Variants of a nanobody against a phage-related protein

The target is a phage-related protein from Actinomycetota, or possibly one domain of it: MRGNEKPIRWVGSALDDLRDLPGDAQTDLGYQLDRVQQGLDPDDWKAMKEVGAGCREIRVRTPDGAFRTFYVARFGEVVYVLHCFQKKTQKTSKSDIDLGRRRYKAADAHAKEK

The binder starts as this nanobody, numbered sequentially rather than by an antibody scheme: EVQLVESGGGLVQPGGSLRLSCAASEFTFIIFGMSWVRQAPGKGLEWVATIRAFRNKTDYVDSVKGRFTISRDNAKKSLYLQMNSLRAEDTAVYYCAAGAFGLTVGTTEFDYRGQGTLVTVSS

Computed backbone of the complex, before any changes:
Amino acid sequence: MRGNEKPIRWVGSALDDLRDLPGDAQTDLGYQLDRVQQGLDPDDWKAMKEVGAGCREIRVRTPDGAFRTFYVARFGEVVYVLHCFQKKTQKTSKSDIDLGRRRYKAADAHAKEK
Amino acid sequence: EVQLVESGGGLVQPGGSLRLSCAASEFTFIIFGMSWVRQAPGKGLEWVATIRAFRNKTDYVDSVKGRFTISRDNAKKSLYLQMNSLRAEDTAVYYCAAGAFGLTVGTTEFDYRGQGTLVTVSS
Repeated sequence: MRGNEKPIRWVGSALDDLRDLPGDAQTDLGYQLDRVQQGLDPDDWKAMKEVGAGCREIRVRTPDGAFRTFYVARFGEVVYVLHCFQKKTQKTSKSDIDLGRRRYKAADAHAKEK
Repeated sequence: EVQLVESGGGLVQPGGSLRLSCAASEFTFIIFGMSWVRQAPGKGLEWVATIRAFRNKTDYVDSVKGRFTISRDNAKKSLYLQMNSLRAEDTAVYYCAAGAFGLTVGTTEFDYRGQGTLVTVSS
């Protein structure tokens, strides 16, 4: 059992993104982020290399639909949450990918300033 | 938007007990780590206890360990502090506080804080 949990850093308005989702989506994504803080993998996730190396997409489904969180934890002892959103189609939208990419670069820059 | 309302404060003799409650509304309670902080007359904020989101992990400032118990009821969106063996130095306004994930143990920086409930421990 790991002794320390990793803190979360919400990149840009990523916490606002999460809080704008339905309550059950917030709960389910939050549970998965709690697992990531403990050094565990989410129950269902996908590599998101098009956002950036080491970026993962947490995947949950509720009665309201499919929801996603982009995060990266490889930069150090911090879990960077990049974006939380509802997936409207089988393919993640360009606007969500582009936002993820911008915030990935911000997270990378922040981690290097340590 | 987010409301945190504390209750259960009052006047109690040394060695007595009180149970503080905090009712939360207008947010998804379960994703927040919850803390009690207190402010004695003329002093700054002091962290007292924290209970994590999603896990039953709790942490306490050393001066209250063994006497205070933090707990939460996510279905009722409520946070509690059971205070036993109260001492004069526990006199303070007690605040319920919330922080989204990553709530650091010992912090007095929070996303939301209530208006407080006064606890006076006196003979």

All structures here are predicted, and effects on binding are computed from them rather than measured.

We begin with three edits to the binder: p.Phe54Tyr in CDR2, and p.Ala100Val and p.Phe101Pro in CDR3. Phe54 lies against the target's Gly30, Tyr31 and Asp34, Ala100 against its Leu15, and Phe101 against its Ile8, Trp10 and Gly30. The combination is expected to hurt badly. No reliable complex emerges. Proline may strip away hydrophobic contact and bend the loop, though any of the edits could contribute. Our template, the best design so far, remains the starting sequence.

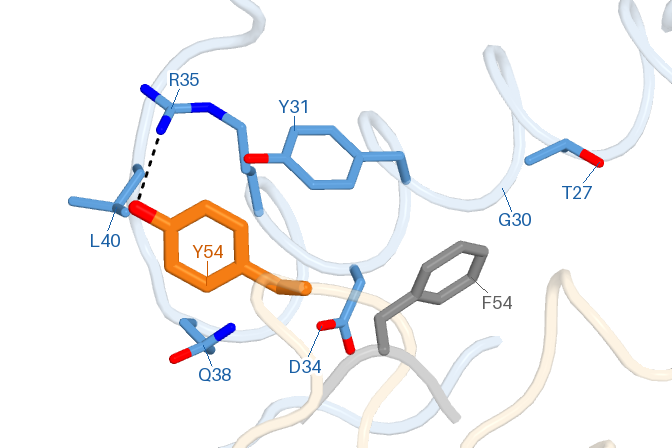
The edit p.Phe54Tyr near target Gly30, Tyr31 and Asp34, with the old side chain gray, the new one orange and target residues blue. Here and below, any dashes link polar atoms that lie close in one sampled model; only those that persist from model to model count as bonds in the text.

Next is p.Thr28Asn in CDR1, where the threonine rests on the target's Gln26 and hydrogen bonds to it. This edit is predicted to be beneficial. Asn28 bonds instead to the target's Thr27 and the backbone of its Gly23, so the longer amide probably suits the polar groups along this helix. Elsewhere, the backbone of binder Phe101 gains a hydrogen bond to target Gln37, while binder Ile30 comes off Thr27. We carry Asn28 forward.

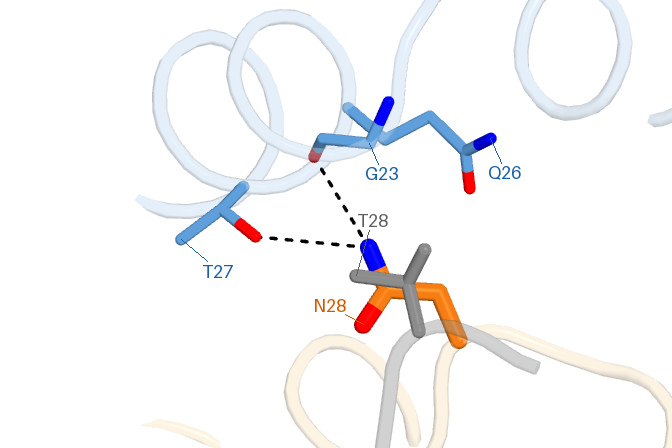
The edit p.Thr28Asn beside target Gly23, Gln26 and Thr27.

Now take p.Asn28Gln, p.Ala100Tyr and p.Phe101Glu. Asn28 makes the bonds just described. Ala100 touches target Trp10 and Leu15, with a backbone hydrogen bond to Trp10, and Phe101 sits among target Ile8, Trp10, Leu18, Gly30 and Leu33. This design is predicted to be strongly deleterious, and it cannot be placed with confidence. A carboxylate in such hydrophobic surroundings is a likely cause, as is the bulk of tyrosine next door.

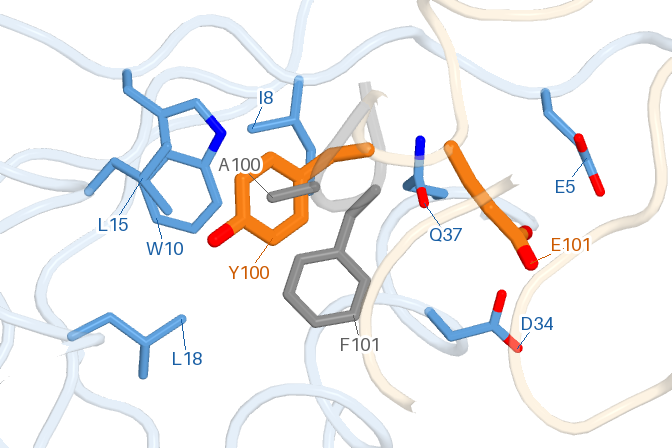
The edits p.Phe101Glu and p.Ala100Tyr, laid onto the template's pose near target Ile8, Trp10 and Leu15.

Within CDR3, we turn to p.Ala100Gly, p.Leu103Gly and p.Thr104Val. Ala100 meets target Trp10 and Leu15, Leu103 has no lasting partner, and Thr104 grazes target Pro7. Together these edits are expected to enhance affinity. Val104 now settles against Pro7, and binder Tyr112 trades a hydrogen bond to target Arg19 for contact with Leu15. Gly100 only brushes target Ile8 and Gln37, and Gly103 target Glu5. Valine plausibly suits the nonpolar proline ring, and the glycines may relax the loop, but we cannot divide the credit. All three enter the template.

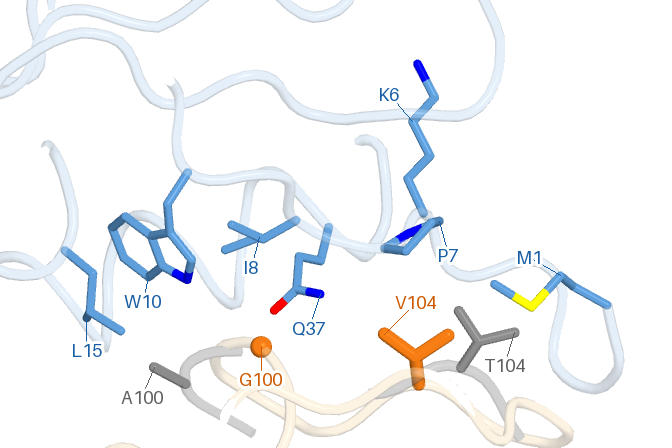
The edits p.Ala100Gly and p.Thr104Val with target Pro7, Ile8, Trp10 and Leu15.

The next design combines p.Glu26Arg and p.Phe27His in CDR1 with p.Val104Ile. The backbone of Glu26 hydrogen bonds to target Arg19, which Phe27 skims, and Val104 rests on target Pro7. Affinity is expected to fall sharply, and no dependable binding mode appears. The new arginine may repel Arg19, although the other edits cloud that reading.

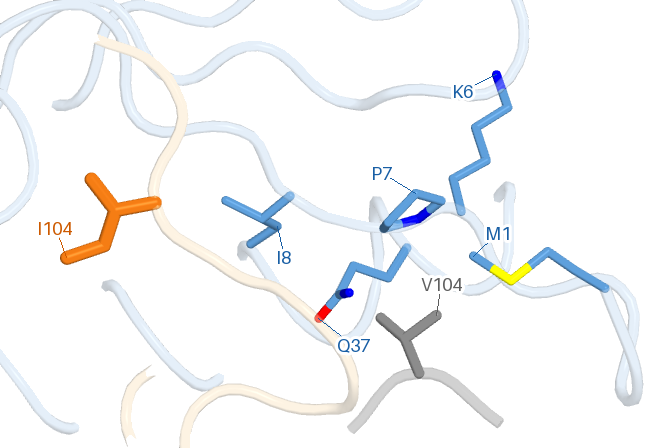
The edit p.Val104Ile, laid onto the template's pose near target Lys6, Pro7 and Ile8.

Consider p.Phe27Gln with p.Phe54Leu. Phe27 hardly reaches target Arg19, whereas Phe54 covers Gly30, Tyr31 and Asp34 on the target helix. The pair is expected to hurt greatly. The binder's placement becomes uncertain. A glycine leaves a flat spot on a helix, and an aromatic ring may cover it better than branched leucine does; losing Phe27 could also unsettle CDR1.

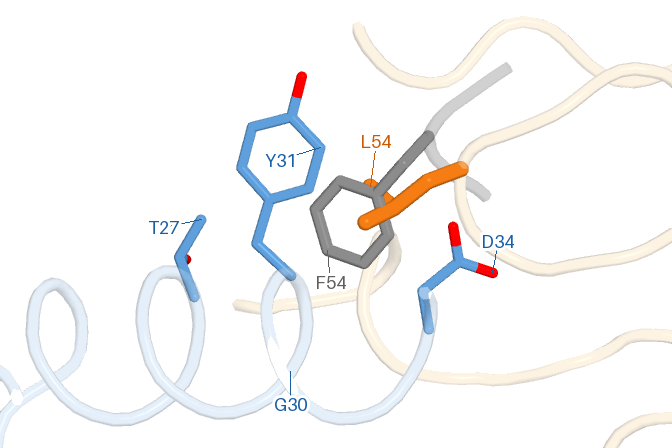
The edit p.Phe54Leu beside target Gly30, Tyr31 and Asp34.

What about p.Ile30Leu and p.Phe32Leu, both in CDR1? In this template Ile30 leans on target Thr27, and Phe32 lightly touches target Leu15. These edits are predicted to be highly deleterious, with no convincing complex. Such modest contacts do not explain so large an effect, so perhaps these side chains help shape the loop.

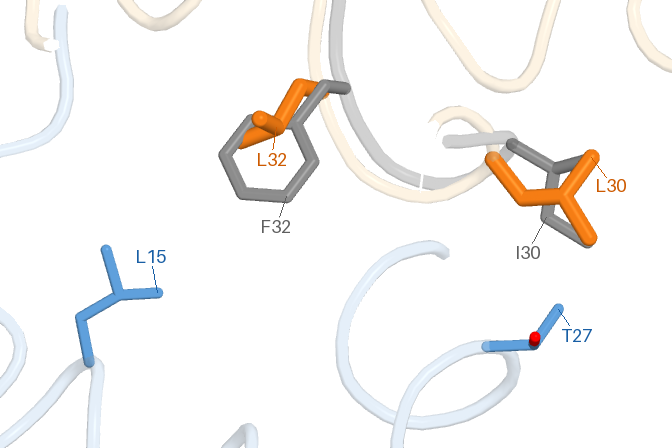
The edits p.Ile30Leu and p.Phe32Leu with target Leu15 and Thr27.

The same positions change in p.Ile30Gln and p.Phe32Met, joined by p.Val104Trp. The old residues meet target Thr27, Leu15 (faintly) and Pro7, respectively. This design is expected to reduce affinity. Gln30 hydrogen bonds to Thr27, Met32 has no stable contact, Trp104 stays on Pro7, and binder Tyr112 regains its bond to target Arg19. The contacts give no clear cause, but notice that added hydrogen bonds need not improve a design.

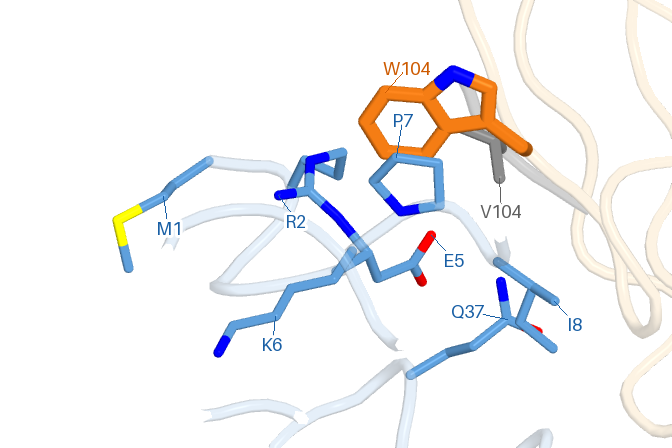
The edit p.Val104Trp near target Lys6, Pro7 and Ile8.

Then we have p.Asn28Thr with p.Arg55Ser. Asn28 bonds to target Thr27, while Arg55, in CDR2, forms salt bridges with target Glu5 and Asp34 and lies against Gln38. The result is predicted to be severely deleterious. Thr28 returns to target Gln26, and Ser55 holds nothing. Threonine was already the poorer choice at 28, and leaving the target's acidic patch without this arginine probably adds to the cost.

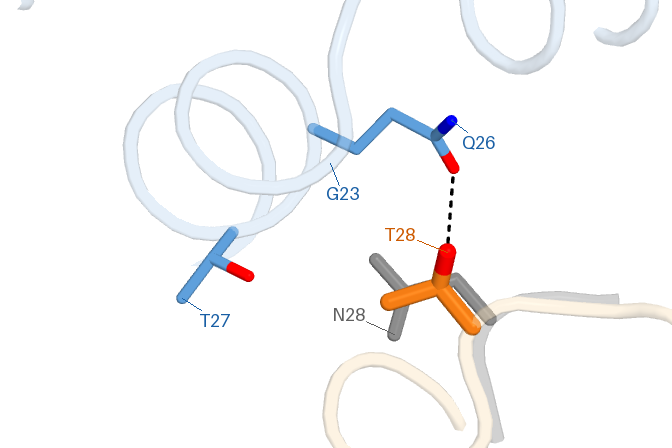
The edit p.Asn28Thr beside target Gly23, Gln26 and Thr27.

Back in CDR3, the edits are p.Gly102Lys and p.Glu109Asp. Gly102 sits just within reach of target Glu5, Asp34 and Gln37, and Glu109 forms a salt bridge with target Arg9. This design is expected to hurt considerably. Lys102 does pair with both acids and bonds to Gln37, but Asp109 loses Arg9 and the binder shifts. Its Asp111 and Tyr112 leave target Leu15, and its Glu26 loses the backbone bond to target Arg19. Either the bulky lysine or the shortened acid could drive that movement.

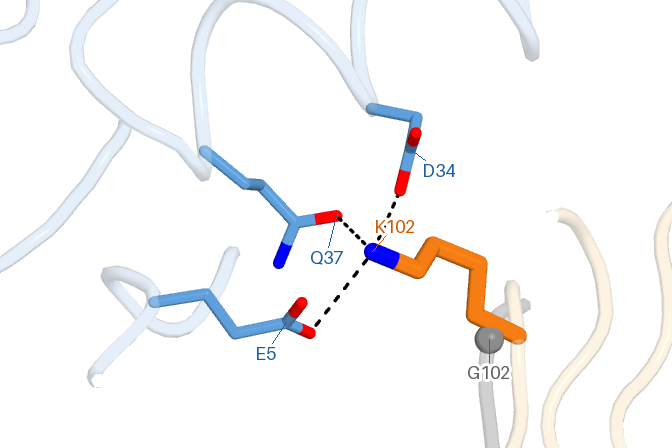
The edit p.Gly102Lys with target Glu5, Asp34 and Gln37, the old binder laid onto the new pose.

Now look at p.Glu26Tyr and p.Asn28Lys. Glu26 holds target Arg19 through its backbone, and Asn28 bonds to target Thr27. A large reduction in affinity is expected, and the model finds no trustworthy arrangement. Lysine probably cannot reproduce the amide's hydrogen bonding, and a more positive CDR1 may sit poorly near Arg19.

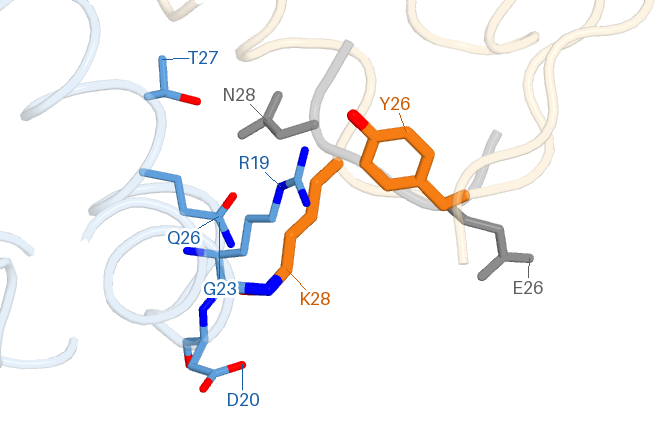
The edits p.Asn28Lys and p.Glu26Tyr near target Arg19, Gly23 and Thr27.

Another design brings together p.Arg52Thr, p.Arg55Ile and p.Gly103Ile. Both CDR2 arginines form salt bridges with target Glu5, which Gly103 grazes, and Arg55 also engages target Asp34 and Gln38. These edits are expected to hurt severely. We get no credible complex, most plausibly because the charges that complement the acidic patch are gone.

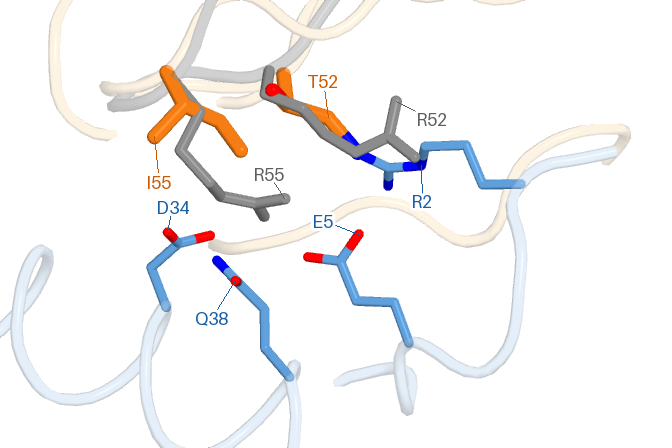
The edits p.Arg55Ile and p.Arg52Thr with target Glu5, Asp34 and Gln38.

Next come p.Phe27Ser and p.Asp111Pro. Phe27 is at the edge of target Arg19, while Asp111, in CDR3, hydrogen bonds to target Trp10 and rests on Leu15. The pair is predicted to be deleterious. Neither new residue keeps hold of the target, and binder Glu26 swaps its backbone bond to Arg19 for a salt bridge. Proline's side chain cannot accept a hydrogen bond, which may account for part of the loss.

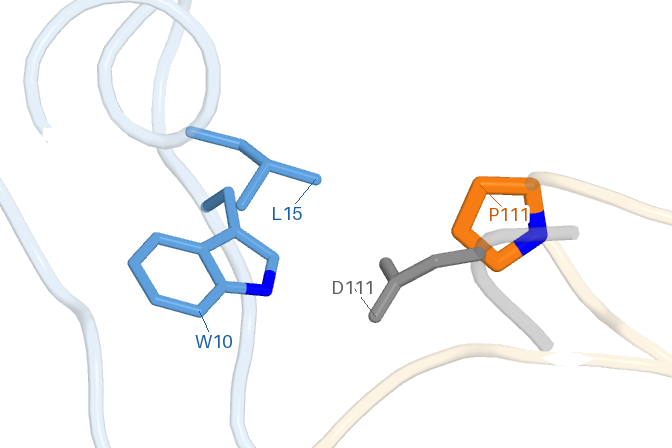
The edit p.Asp111Pro beside target Trp10 and Leu15.

We move to p.Phe101Ile and p.Thr107Ser. Phe101 lies among target Ile8, Trp10, Leu18, Gly30 and Leu33, its backbone bonded to Gln37, while Thr107 makes no consistent contact. This design is expected to help. Ile101 keeps Ile8, Trp10, Gly30 and Leu33 and adds target Asp34, giving up Leu18 and the Gln37 bond; binder Tyr112 also leaves target Leu15. Ser107 stays clear of the target. A compact, branched side chain may fit better between strand and helix, though the edits are not tested separately. Both join the template.

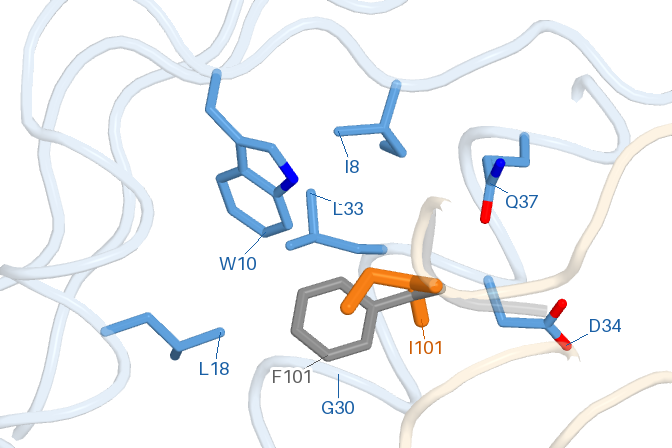
The edit p.Phe101Ile among target Ile8, Trp10, Gly30, Leu33 and Asp34.

On that template come p.Phe27Met, p.Phe32Tyr and p.Arg52Lys. The phenylalanines brush target Arg19 and Leu15, respectively, and Arg52 pairs with target Glu5. The design is expected to reduce affinity greatly. Yet Lys52 keeps the salt bridge, Tyr32 skims Leu15 and Arg19, and Met27 loses only a marginal contact. Binder Ile101 leaves target Asp34, and target Arg2 pairs with binder Asp62 while approaching the like charge of binder Lys65. That repulsion may matter, but the contacts leave the size of the drop unexplained.

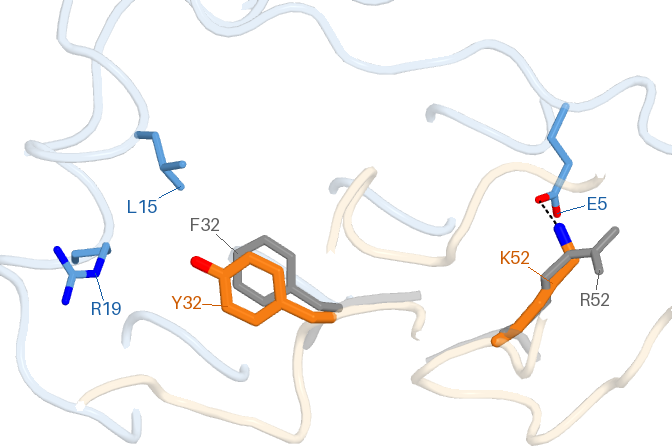
The edits p.Arg52Lys and p.Phe32Tyr with target Glu5, Leu15 and Arg19.

Take now p.Phe54Met, p.Arg55Ser and p.Gly100Lys. Phe54 covers the target helix around Gly30, Arg55 bridges target Glu5 and Asp34, and Gly100 just reaches target Ile8. This combination is predicted to be very deleterious, leaving no well-defined complex. CDR2 loses a ring and a charge while a long side chain replaces glycine in CDR3, and any of these could be responsible.

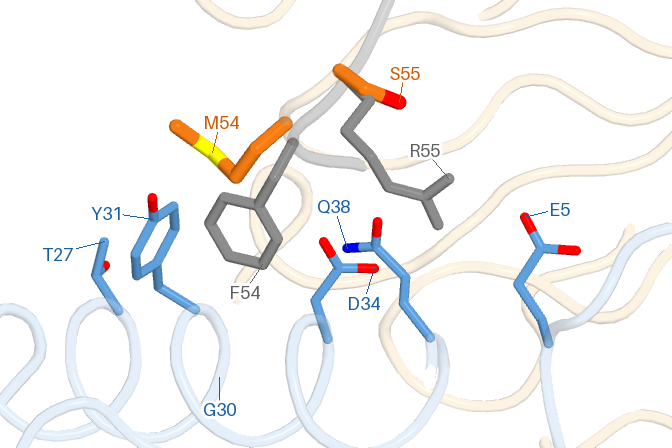
The edits p.Phe54Met and p.Arg55Ser, laid onto the template's pose near target Glu5, Tyr31 and Asp34.

Here is a single edit, p.Ile101Val, at a residue touching target Ile8, Trp10, Gly30, Leu33 and Asp34. It is predicted to be neutral. The smaller valine retains Ile8, Trp10 and Gly30, which suggests that these are the core of the contact and that reaching Leu33 and Asp34 adds little. The template keeps isoleucine.

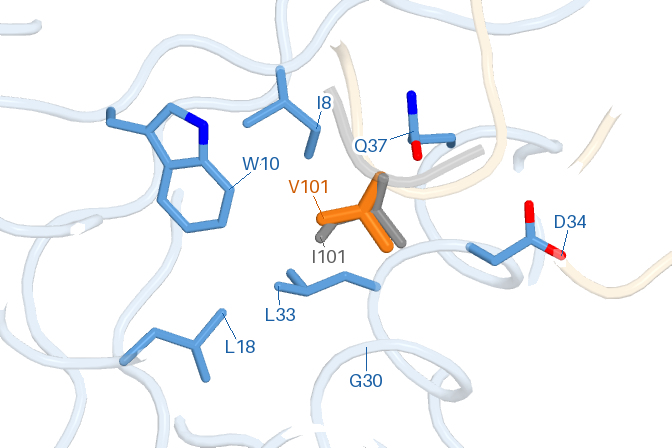
The edit p.Ile101Val among target Ile8, Trp10, Gly30 and Leu33.

Further along CDR3 are p.Gly102Ser and p.Val105Leu. The backbone of Gly102 now hydrogen bonds to target Gln37, and Val105 scarcely meets target Gly3. These edits are expected to hurt. Ser102 keeps the backbone bond and adds a side-chain bond to Gln37, Leu105 grazes target Gly3 and Glu5, and binder Tyr112 returns to target Leu15. No lost contact explains the result; perhaps the loop prefers a backbone shape that comes easily to glycine.

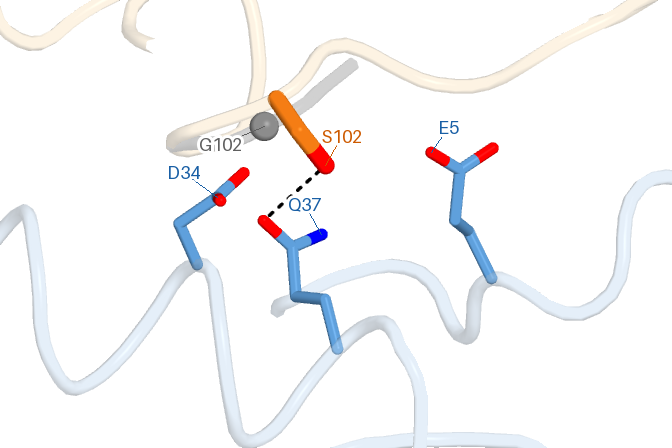
The edit p.Gly102Ser near target Glu5, Asp34 and Gln37.

In CDR2 we have p.Phe54Trp and p.Arg55His. Phe54 lies on target Gly30, Tyr31 and Asp34, and Arg55 engages target Glu5, Asp34 and Gln38. The pair is expected to reduce affinity steeply. Trp54 covers the same residues as before, but His55 finds no steady partner. Histidine is shorter than arginine and mostly uncharged, so the missing salt bridges are the likelier cause.

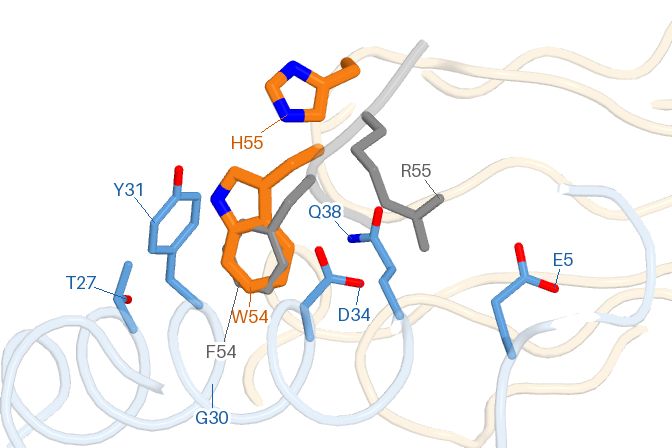
The edits p.Phe54Trp and p.Arg55His with target Glu5, Tyr31, Asp34 and Gln38.

The best design overall therefore carries p.Thr28Asn, p.Ala100Gly, p.Phe101Ile, p.Leu103Gly, p.Thr104Val and p.Thr107Ser. Its interface is modelled with confidence, and it is predicted to bind far better than the start.

Its sequence is: EVQLVESGGGLVQPGGSLRLSCAASEFNFIIFGMSWVRQAPGKGLEWVATIRAFRNKTDYVDSVKGRFTISRDNAKKSLYLQMNSLRAEDTAVYYCAAGGIGGVVGSTEFDYRGQGTLVTVSS

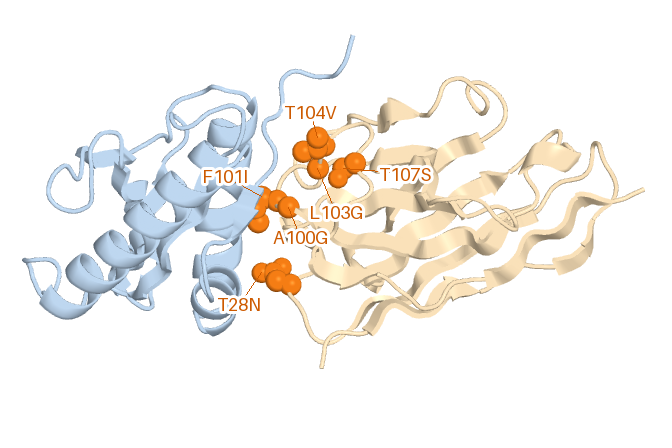
The final complex, with the target pale blue, the binder pale orange and side chains that differ from the start as orange spheres.

So what does this target want from a binder? In CDR3, the predictions favor a branched hydrophobic residue at 101, isoleucine or valine, against the target's Ile8, Trp10 and Gly30. Around it they favor glycines at 100, 102 and 103, with Val104 on target Pro7 and Asp111 bonded to target Trp10. In CDR2 they favor Phe54 over the target helix and arginines at 52 and 55 facing the acidic patch of Glu5 and Asp34. In CDR1 they favor the amide of Asn28 beside target Gln26 and Thr27, and Glu26 near target Arg19.

The predictions disfavor designs that remove the CDR2 arginines, put a charge or a proline at binder position 101, enlarge its neighboring glycines, or add positive charge at 26 or 28. Every design that replaces the binder's Phe27, Ile30 or Phe32 also fares worse, although these residues touch the target little. Most of these edits come in groups, so the firmest single-position lessons are the predicted preference for asparagine over threonine at 28 and the tolerance of valine at 101.